Antibody variants against the DUF1456 domain-containing protein of Gallibacterium anatis

The target was the DUF1456 domain-containing protein from Gallibacterium anatis: MSYKKTKNEIFGSLLFLTDIVYNEEILIDLLHQAGYENITKSKIRNWRKKDSGSFVPDFVLEVLLTFLFNLKKKNREKFSVLEVSEKSLD

The starting antibody Fv, numbered sequentially along each chain (H: heavy, L: light, target residues unprefixed), was: VH: EVQLVQSGAEVKKPGESLKISCKGSGYTLTSDLIGWVRQMPGKGLEWMGYILIDLSLTRYSEKFKVQVTISADKSISTAYLQWSSLKASDTAMYYCARDYDSDDELQPFAVWGQGTLVTVSS VL: DIVMTQTPLSLSVTPGQPASISCRSSQSLLYNGVVNYLHWYLQKPGQSPQLLIYEASNRASGVPDRFSGSGSGTDFTLKISRVEAEDVGVYYCMQTLQLPLTFGQGTKVEIK

Here is the predicted structure of the unmutated complex.
């Protein structure tokens, strides 16, 4: 058993934790705002695959982590209501 | 081919516990989800919640958050829906569903299990 | 929660005639002027739901071209150009813009 998740597995987890798994346009928008252009749905779909030949770039993970942090700050009360969901995170 | 196979119909009494299953195949996505959908007799579809099987991460509709537990066993690609104490109002058809990601298109809830009929009566 | 409202709730159609089903959302499903996160499903009698249309206008694989979706923002339409006996069932719209995911109440289509 590996103690370490791949970058693509981390990417999938962050999509889930930010509640944007169905809204790839949000991720594209966030990346464009951060100055990263040429991110396509096709690239995002490859990063979502466990065994693709393409690994998610670190800057994408950084953008998603920043977004997640801002969600927790901005929606503290809503996030507190969802603490049960966070407790199901092992 | 991607398939979802659910456990068989259940006839239960109020107060009994129940755990129904949804076994999938063909999982290739790190963000792939199994959703649970309720359909009460003669009624429409209601999203109950979903689970990311690999990490056992869940999101619930607020309506169902305290009524059911969604869980998974990733070693056998199976999601579960369970009640600790069934009520007659839990009588319904329960579906699991997942997305289909073909090429560049994400198709939400494109694959459905056959449904599990749960009947709760005295 | 985003409320999805379908009209009509029931529809009787002569075989070979067109049918039209409306779905209205309580807030816009159009993200950034690009994607409408609205999907259509058909549940035939005794069967699981099946995806017909995703992102307002894209037909899922294997869905006949007599089915088409249109609309944007808060107003969406599913059209069947010529209803066939196999098209009977309940049609649902669903949104995936935000949690909780929500369905319309359904439109029952029957052949008269």
């Amino acid at each position: 058993m590996s103690y370490k998740k791949t970058k693509n597995e981390i990417f999938g987890s962050l999509l889930f934790l930010t509640d944007i798994v169905y809204n790839e346009e949000i991720l594209i928008d966030l990346l464009h705002q951060a100055g990263y252009e040429n991110i396509t749905k096709s690239k995002i779909r490859n990063w979502r695959k466990k065994d693709s030949g393409s690994f998610v770039p670190d800057f994408v993970l950084e953008v998603l982590l920043t977004f997640l942090f801002n969600l927790k700050k901005k929606n503290r009360e809503k996030f507190s209501v969802l603490e049960v969901s966070e407790k199901s995170l092992d | 081919e991607v398939q979802l196979v659910q456990s068989g119909a259940e006839v239960k009494k109020p107060g009994e516990s129940l755990k129904i299953s949804c076994k999938g195949s063909g999982y290739t996505l790190t963000s792939d989800l199994i959703g649970w959908v309720r359909q009460m007799p003669g009624k429409g579809l209601e999203w109950m919640g979903y689970i990311l099987i690999d990490l056992s991460l869940t999101r619930y509709s607020e309506k169902f958050k305290v009524q059911v537990t969604i869980s998974a066993d990733k070693s056998i690609s199976t999601a579960y829906l369970q009640w600790s104490s069934l009520k007659a109002s839990d009588t319904a058809m329960y579906y699991c569903a997942r997305d289909y990601d073909s090429d560049d298109e994400l198709q939400p809830f494109a694959v459905w299990g056959q449904g599990t009929l749960v009947t709760v009566s005295s | 929660d985003i409320v999805m409202t379908q009209t009509p709730l029931s529809l009787s159609v002569t075989p070979g005639q067109p049918a039209s089903i409306s779905c209205r959302s309580s807030q816009s499903l159009l993200y950034n002027g690009v994607v409408n996160y609205l999907h259509w499903y058909l549940q035939k009698p005794g069967q699981s739901p099946q995806l017909l249309i995703y992102e307002a206008s894209n037909r899922a694989s294997g869905v006949p071209d007599r089915f088409s979706g249109s609309g944007s923002g808060t107003d969406f339409t599913l059209k069947i150009s010529r209803v066939e006996a196999e098209d009977v069932g309940v049609y649902y719209c669903m949104q995936t813009l935000q949690l909780p995911l929500t369905f319309g109440q359904g439109t029952k289509v029957e052949i008269k």

All structures and outcomes here were predicted computationally, and none has been tested by experiment.

Round 1 made L:Y37F in CDR-L1, which came out far behind the start in the prediction. The tyrosine had rested against N23 and hydrogen-bonded to it. Phenylalanine lacks the hydroxyl for that bond, but the mutant could not be placed reliably on the target, so the cause remained uncertain.

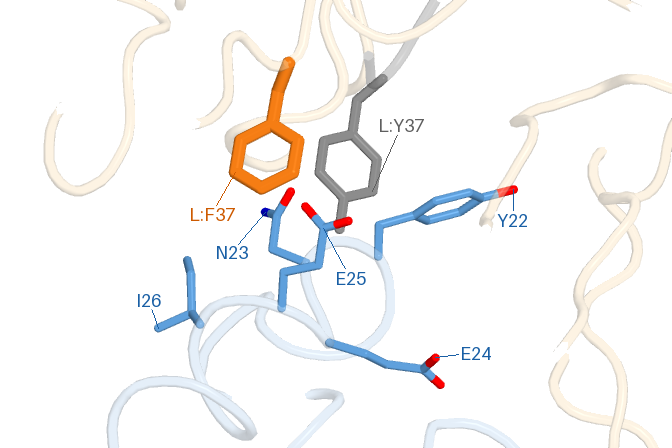
L:Y37F near Y22, N23 and E25, with the old side chain gray, the new one orange and target residues blue. In every panel, a dashed line is a polar contact in that particular model; the discussion ignores those that don't recur across predictions.

Round 2 tried L:E55W in CDR-L2, with essentially no predicted effect. The glutamate had only grazed K41, whereas the tryptophan lay against Y22. The added aromatic contact brought no evident benefit, and the start remained the running best.

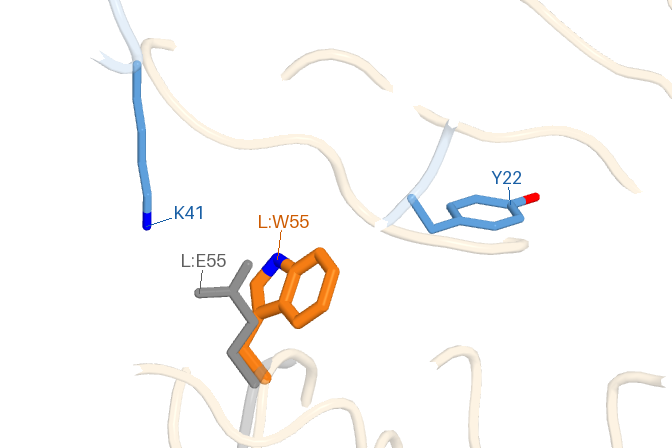
L:E55W with target residues Y22 and K41.

Round 3 combined H:L55D in CDR-H2 with L:L99H in CDR-L3, and the predicted effect was positive. Where H:L55 had simply leaned on S13, the aspartate hydrogen-bonded to it and formed a salt bridge with K5, plausibly a better match for this polar patch. L:H99 sat against D19 as the leucine had. Elsewhere, H:D101 and H:D103 gained salt bridges to R48 and K49, respectively. Both mutations were carried forward.

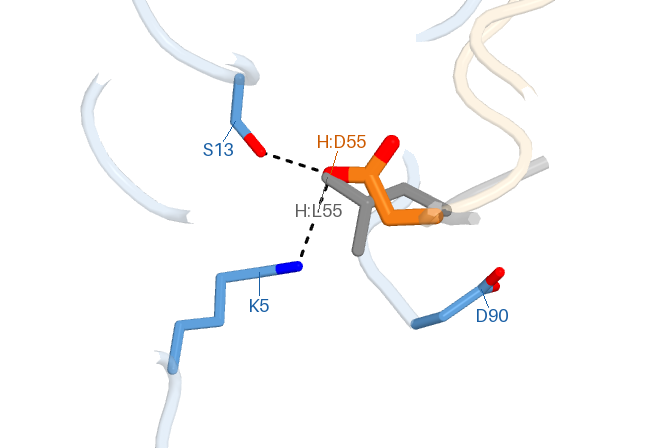
H:L55D with target residues K5, S13 and D90.

In round 4, H:L29D in CDR-H1 and H:E105S in CDR-H3 came out ahead in the prediction and joined the running best. H:L29 had packed against R48 and K49. The aspartate kept the K49 contact and hydrogen-bonded to the backbone of K50 and D51, which may have outweighed its closeness to the negative charge of D51. H:105 only brushed R45 before and after. The visible change was mostly at H:29, although neither mutation was tested alone.

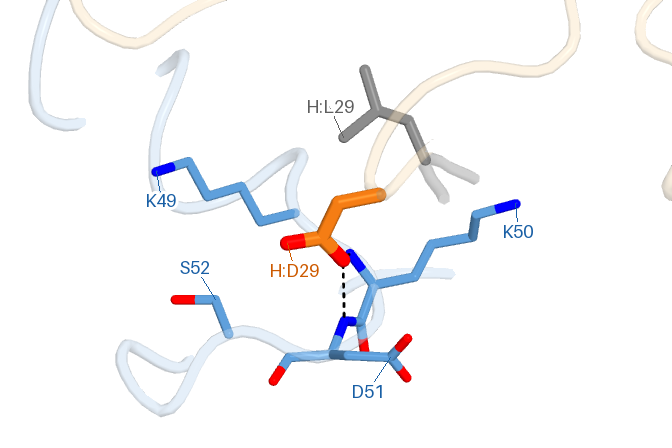
H:L29D beside K49, K50, D51 and S52, with the old binder laid onto the new pose.

Round 5 paired H:D29F with H:L52S in CDR-H2, and the predicted effect was strongly negative. Phenylalanine gave up the aspartate's hydrogen bonds to the target loop and scarcely reached K50. Serine still touched F16, but offers an aromatic ring much less nonpolar surface than leucine. H:D101 also switched its salt bridge from R48 to R45. Either mutation could have been responsible, and neither was kept.

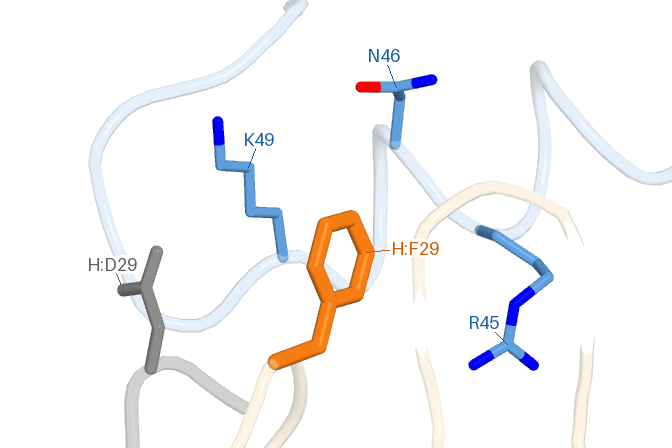
H:D29F near R45, N46 and K49, with the old binder superposed on the new pose.

Round 6 restored the starting residue with L:H99L and came out ahead in the prediction, becoming the running best. Both side chains lay against D19, so the local contact did not explain the preference. Elsewhere, H:R59 gained a hydrogen bond to the L17 backbone, H:L33 shifted from V21 to Y22, and L:N32 lost its hydrogen bond to D29. The result suggested that round 3 had owed its gain to H:L55D.

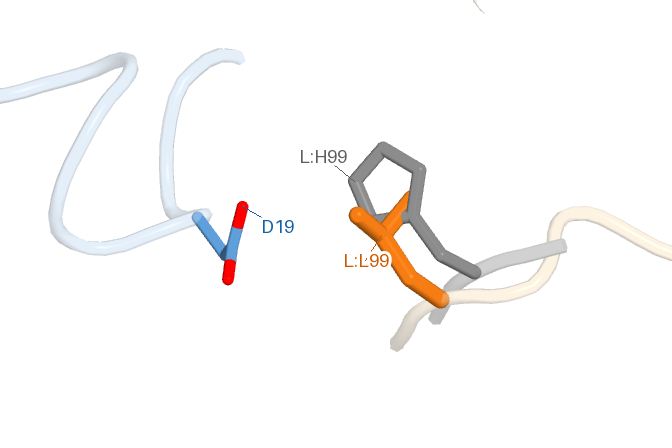
L:H99L with target residue D19.

Round 7 introduced H:L52T in CDR-H2 and H:L106Q in CDR-H3, which fell far behind in the prediction and were dropped. Threonine still met F16, and glutamine kept the Y22 contact while adding a hydrogen bond to the V21 backbone. The contacts alone did not account for the loss. One possibility is that burying polar groups beside these two aromatic rings cost more than the new bond returned.

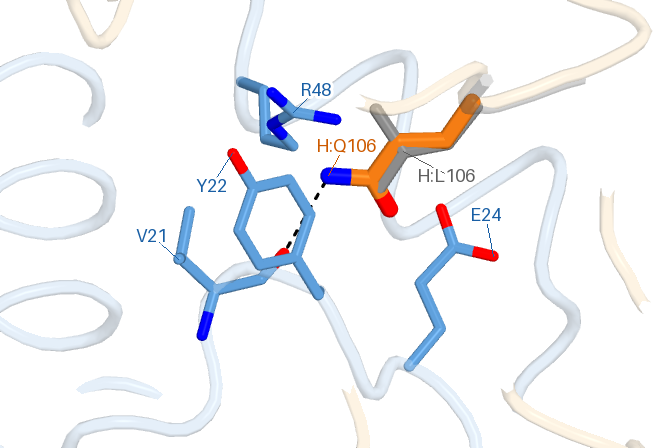
H:L106Q among V21, Y22, E24 and R48.

For round 8, H:L33R in CDR-H1 and L:V35E in CDR-L1, the predicted effect was large and negative. H:L33 had packed against F16 and Y22, and L:V35 against E25. No dependable pose emerged for the mutant. A positive charge on the aromatic patch and a carboxylate beside E25 were both plausible liabilities, and the running best stood.

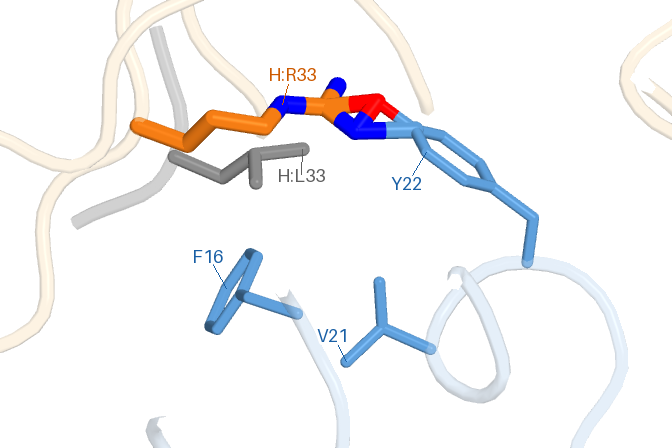
H:L33R with target residues F16, V21 and Y22.

Round 9 changed CDR-H3 with H:S105R and H:F109G, and the pair came out behind in the prediction. Arginine, like serine, hardly touched R45, while glycine lost the phenylalanine's marginal contact with Y22. The backbone of H:D103 lost its hydrogen bond to R45, although L:E55 gained a salt bridge with K41. Removing the ring may have loosened the loop, or arginine may have suited the basic surroundings poorly. Neither was retained.

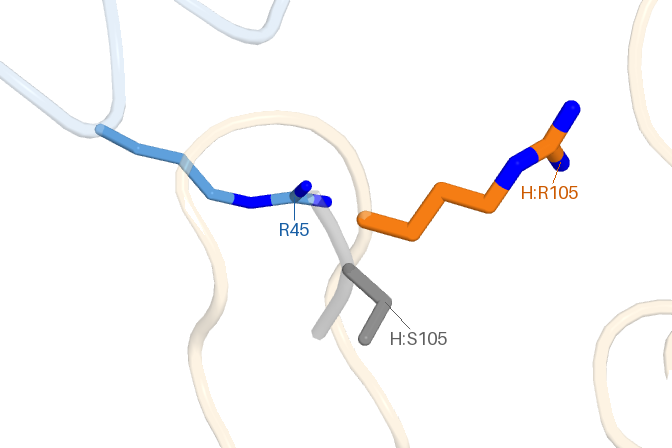
H:S105R with target residue R45.

In round 10, H:Y50Q in CDR-H2 and L:Y37S in CDR-L1 came out about level with the running best, which stayed in place. Glutamine kept the tyrosine's contact with F16 but lost V21, which H:L33 picked up in exchange for Y22. Serine only skimmed N23, where tyrosine had packed. Tyrosine at L:37 was therefore dispensable in this background, which argued against reading round 1 as a strict need for its hydrogen bond.

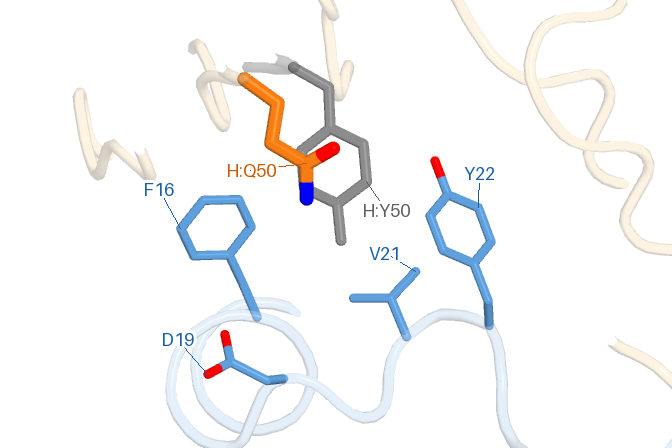
H:Y50Q among F16, D19, V21 and Y22.

Round 11 placed L:N32H and L:V35Y in CDR-L1, and the predicted effect was neutral. Histidine turned a glancing contact with D29 into packing and a hydrogen bond. Tyrosine kept the valine's contact with E25 and extended to K41, while L:V34 lost touch with E25. This region accommodated larger side chains without apparent reward, and they were not carried forward.

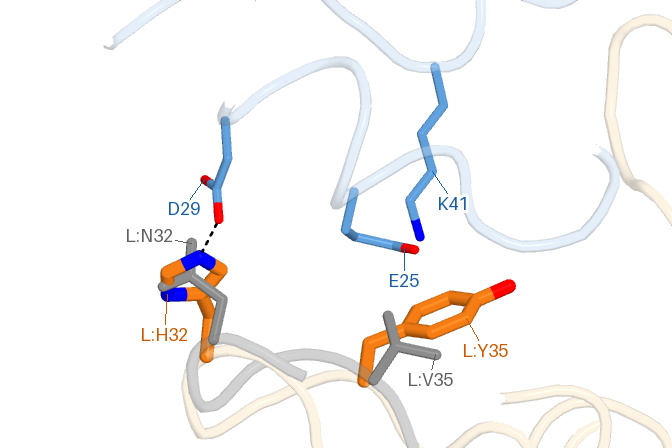
L:V35Y and L:N32H with E25, D29 and K41.

Round 12 made H:L52Y and H:L57F in CDR-H2, with a negative predicted effect. Tyrosine spread beyond F16 onto G12 and S13, and phenylalanine covered F16 and L17 as leucine had. H:L33 slipped from Y22 to V21, but that had also happened without a net penalty in round 10. The bulkier rings may have fitted less well against this helix, and both leucines stayed.

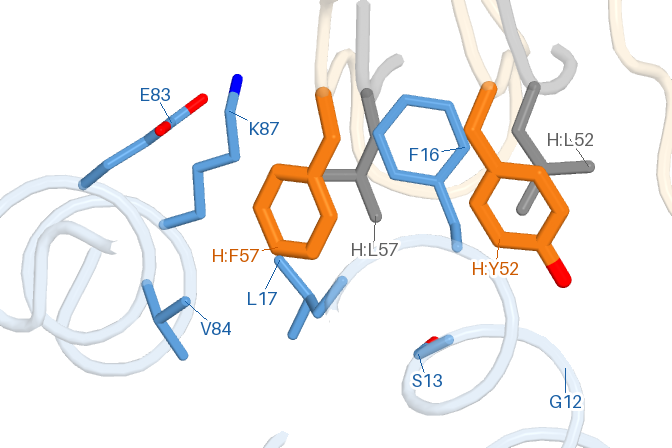
H:L57F and H:L52Y beside G12, S13, F16 and L17.

With H:R59Y in CDR-H2 and L:Y31F in CDR-L1, round 13 came out far behind in the prediction. Arginine had formed a salt bridge with D19, hydrogen-bonded to the L17 backbone and rested on F16, and tyrosine preserved only the F16 contact. L:Y31 had lain across E25, I26 and D29 and hydrogen-bonded to D29, whereas phenylalanine touched only I26. H:D29 also lost hydrogen bonds to the target backbone. The missing polar contacts probably mattered, though the blame could not be divided, and the pair was discarded.

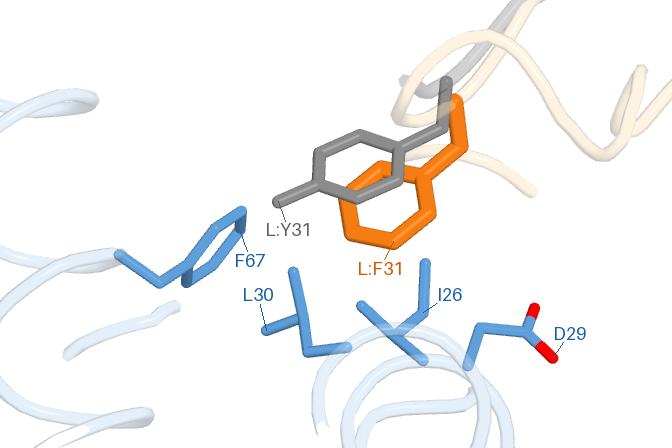
L:Y31F near I26, D29, L30 and F67, with the old binder overlaid on the new pose.

Round 14 brought in H:L33K in CDR-H1 and H:L52K in CDR-H2, and the predicted effect was sharply negative. H:K33 still lay on F16 and Y22. H:K52 kept F16 and added G12 and S13, but approached the like charge of K5, and H:D29 lost contacts with K49 and K50. Burying charge on a hydrophobic surface was a likely cost, and the running best was unchanged.

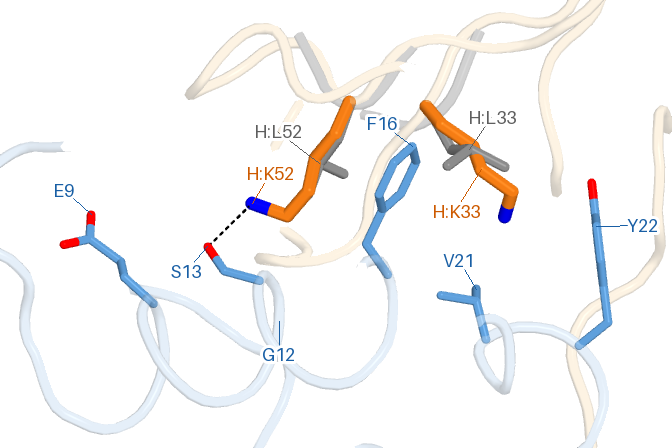
H:L52K and H:L33K with G12, S13, F16, V21 and Y22.

Round 15 tested H:S31G in CDR-H1 and H:D55E in CDR-H2, which made little difference to the prediction. Glycine, like serine, made only fleeting contact with K50. Glutamate preserved the K5 salt bridge but lost the hydrogen bond to S13, suggesting that charge mattered more at H:55 than that bond. Neither mutation was adopted.

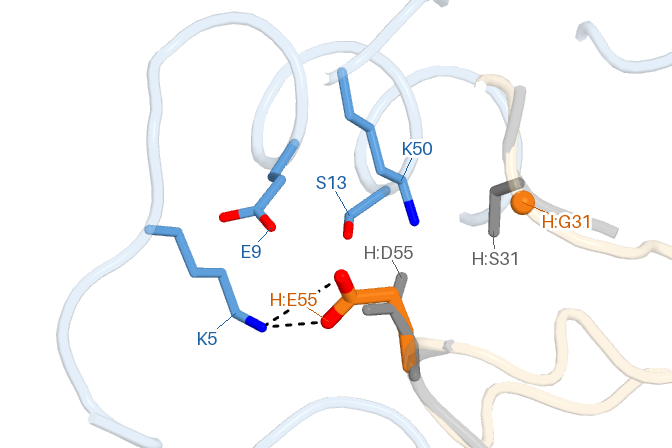
H:D55E and H:S31G with K5, E9, S13 and K50.

The best design overall was that of round 6, which carried H:L29D, H:L55D and H:E105S. It came out far ahead of the start in the prediction, with a confidently modelled interface.

Its sequence was: VH: EVQLVQSGAEVKKPGESLKISCKGSGYTDTSDLIGWVRQMPGKGLEWMGYILIDDSLTRYSEKFKVQVTISADKSISTAYLQWSSLKASDTAMYYCARDYDSDDSLQPFAVWGQGTLVTVSS VL: DIVMTQTPLSLSVTPGQPASISCRSSQSLLYNGVVNYLHWYLQKPGQSPQLLIYEASNRASGVPDRFSGSGSGTDFTLKISRVEAEDVGVYYCMQTLQLPLTFGQGTKVEIK

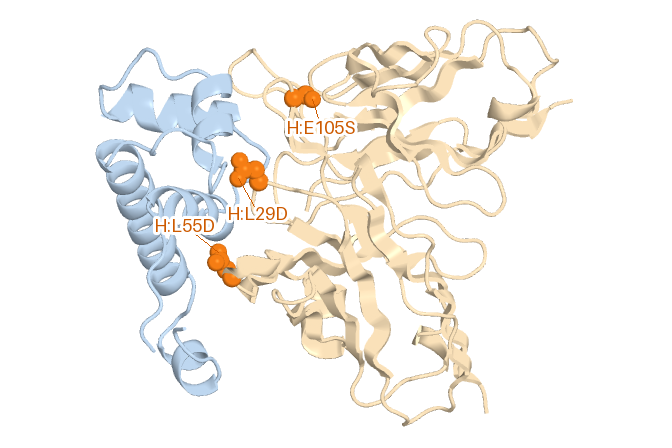
The final complex, with the target pale blue, the binder pale orange and side chains that differ from the start as orange spheres.

The predictions favored a binder that covered F16, L17 and Y22 with medium-sized hydrophobic side chains, here leucines at H:33, H:52, H:57 and H:106, while H:D99 hydrogen-bonded to Y22. Around that core they favored acidic residues facing the target's basic patches: a carboxylate at H:55 for K5, H:D29 against the backbone from K50 to S52, and the unvaried H:D54, H:D101 and H:D103 for K50, R48 and K49. The target's acidic residues were met by H:R59 at D19 and by L:Y31 at D29, and leucine was preferred to histidine at L:99.

The changes to avoid were polar, charged or aromatic replacements of the core leucines, and the loss of H:R59 together with the L:Y31 hydroxyl, although all of that evidence came from paired mutations. Phenylalanine at L:37 was strongly disfavored on its own, even though serine was tolerated there in another background. Extra contacts from larger side chains at L:32, L:35 and L:55 brought no predicted advantage.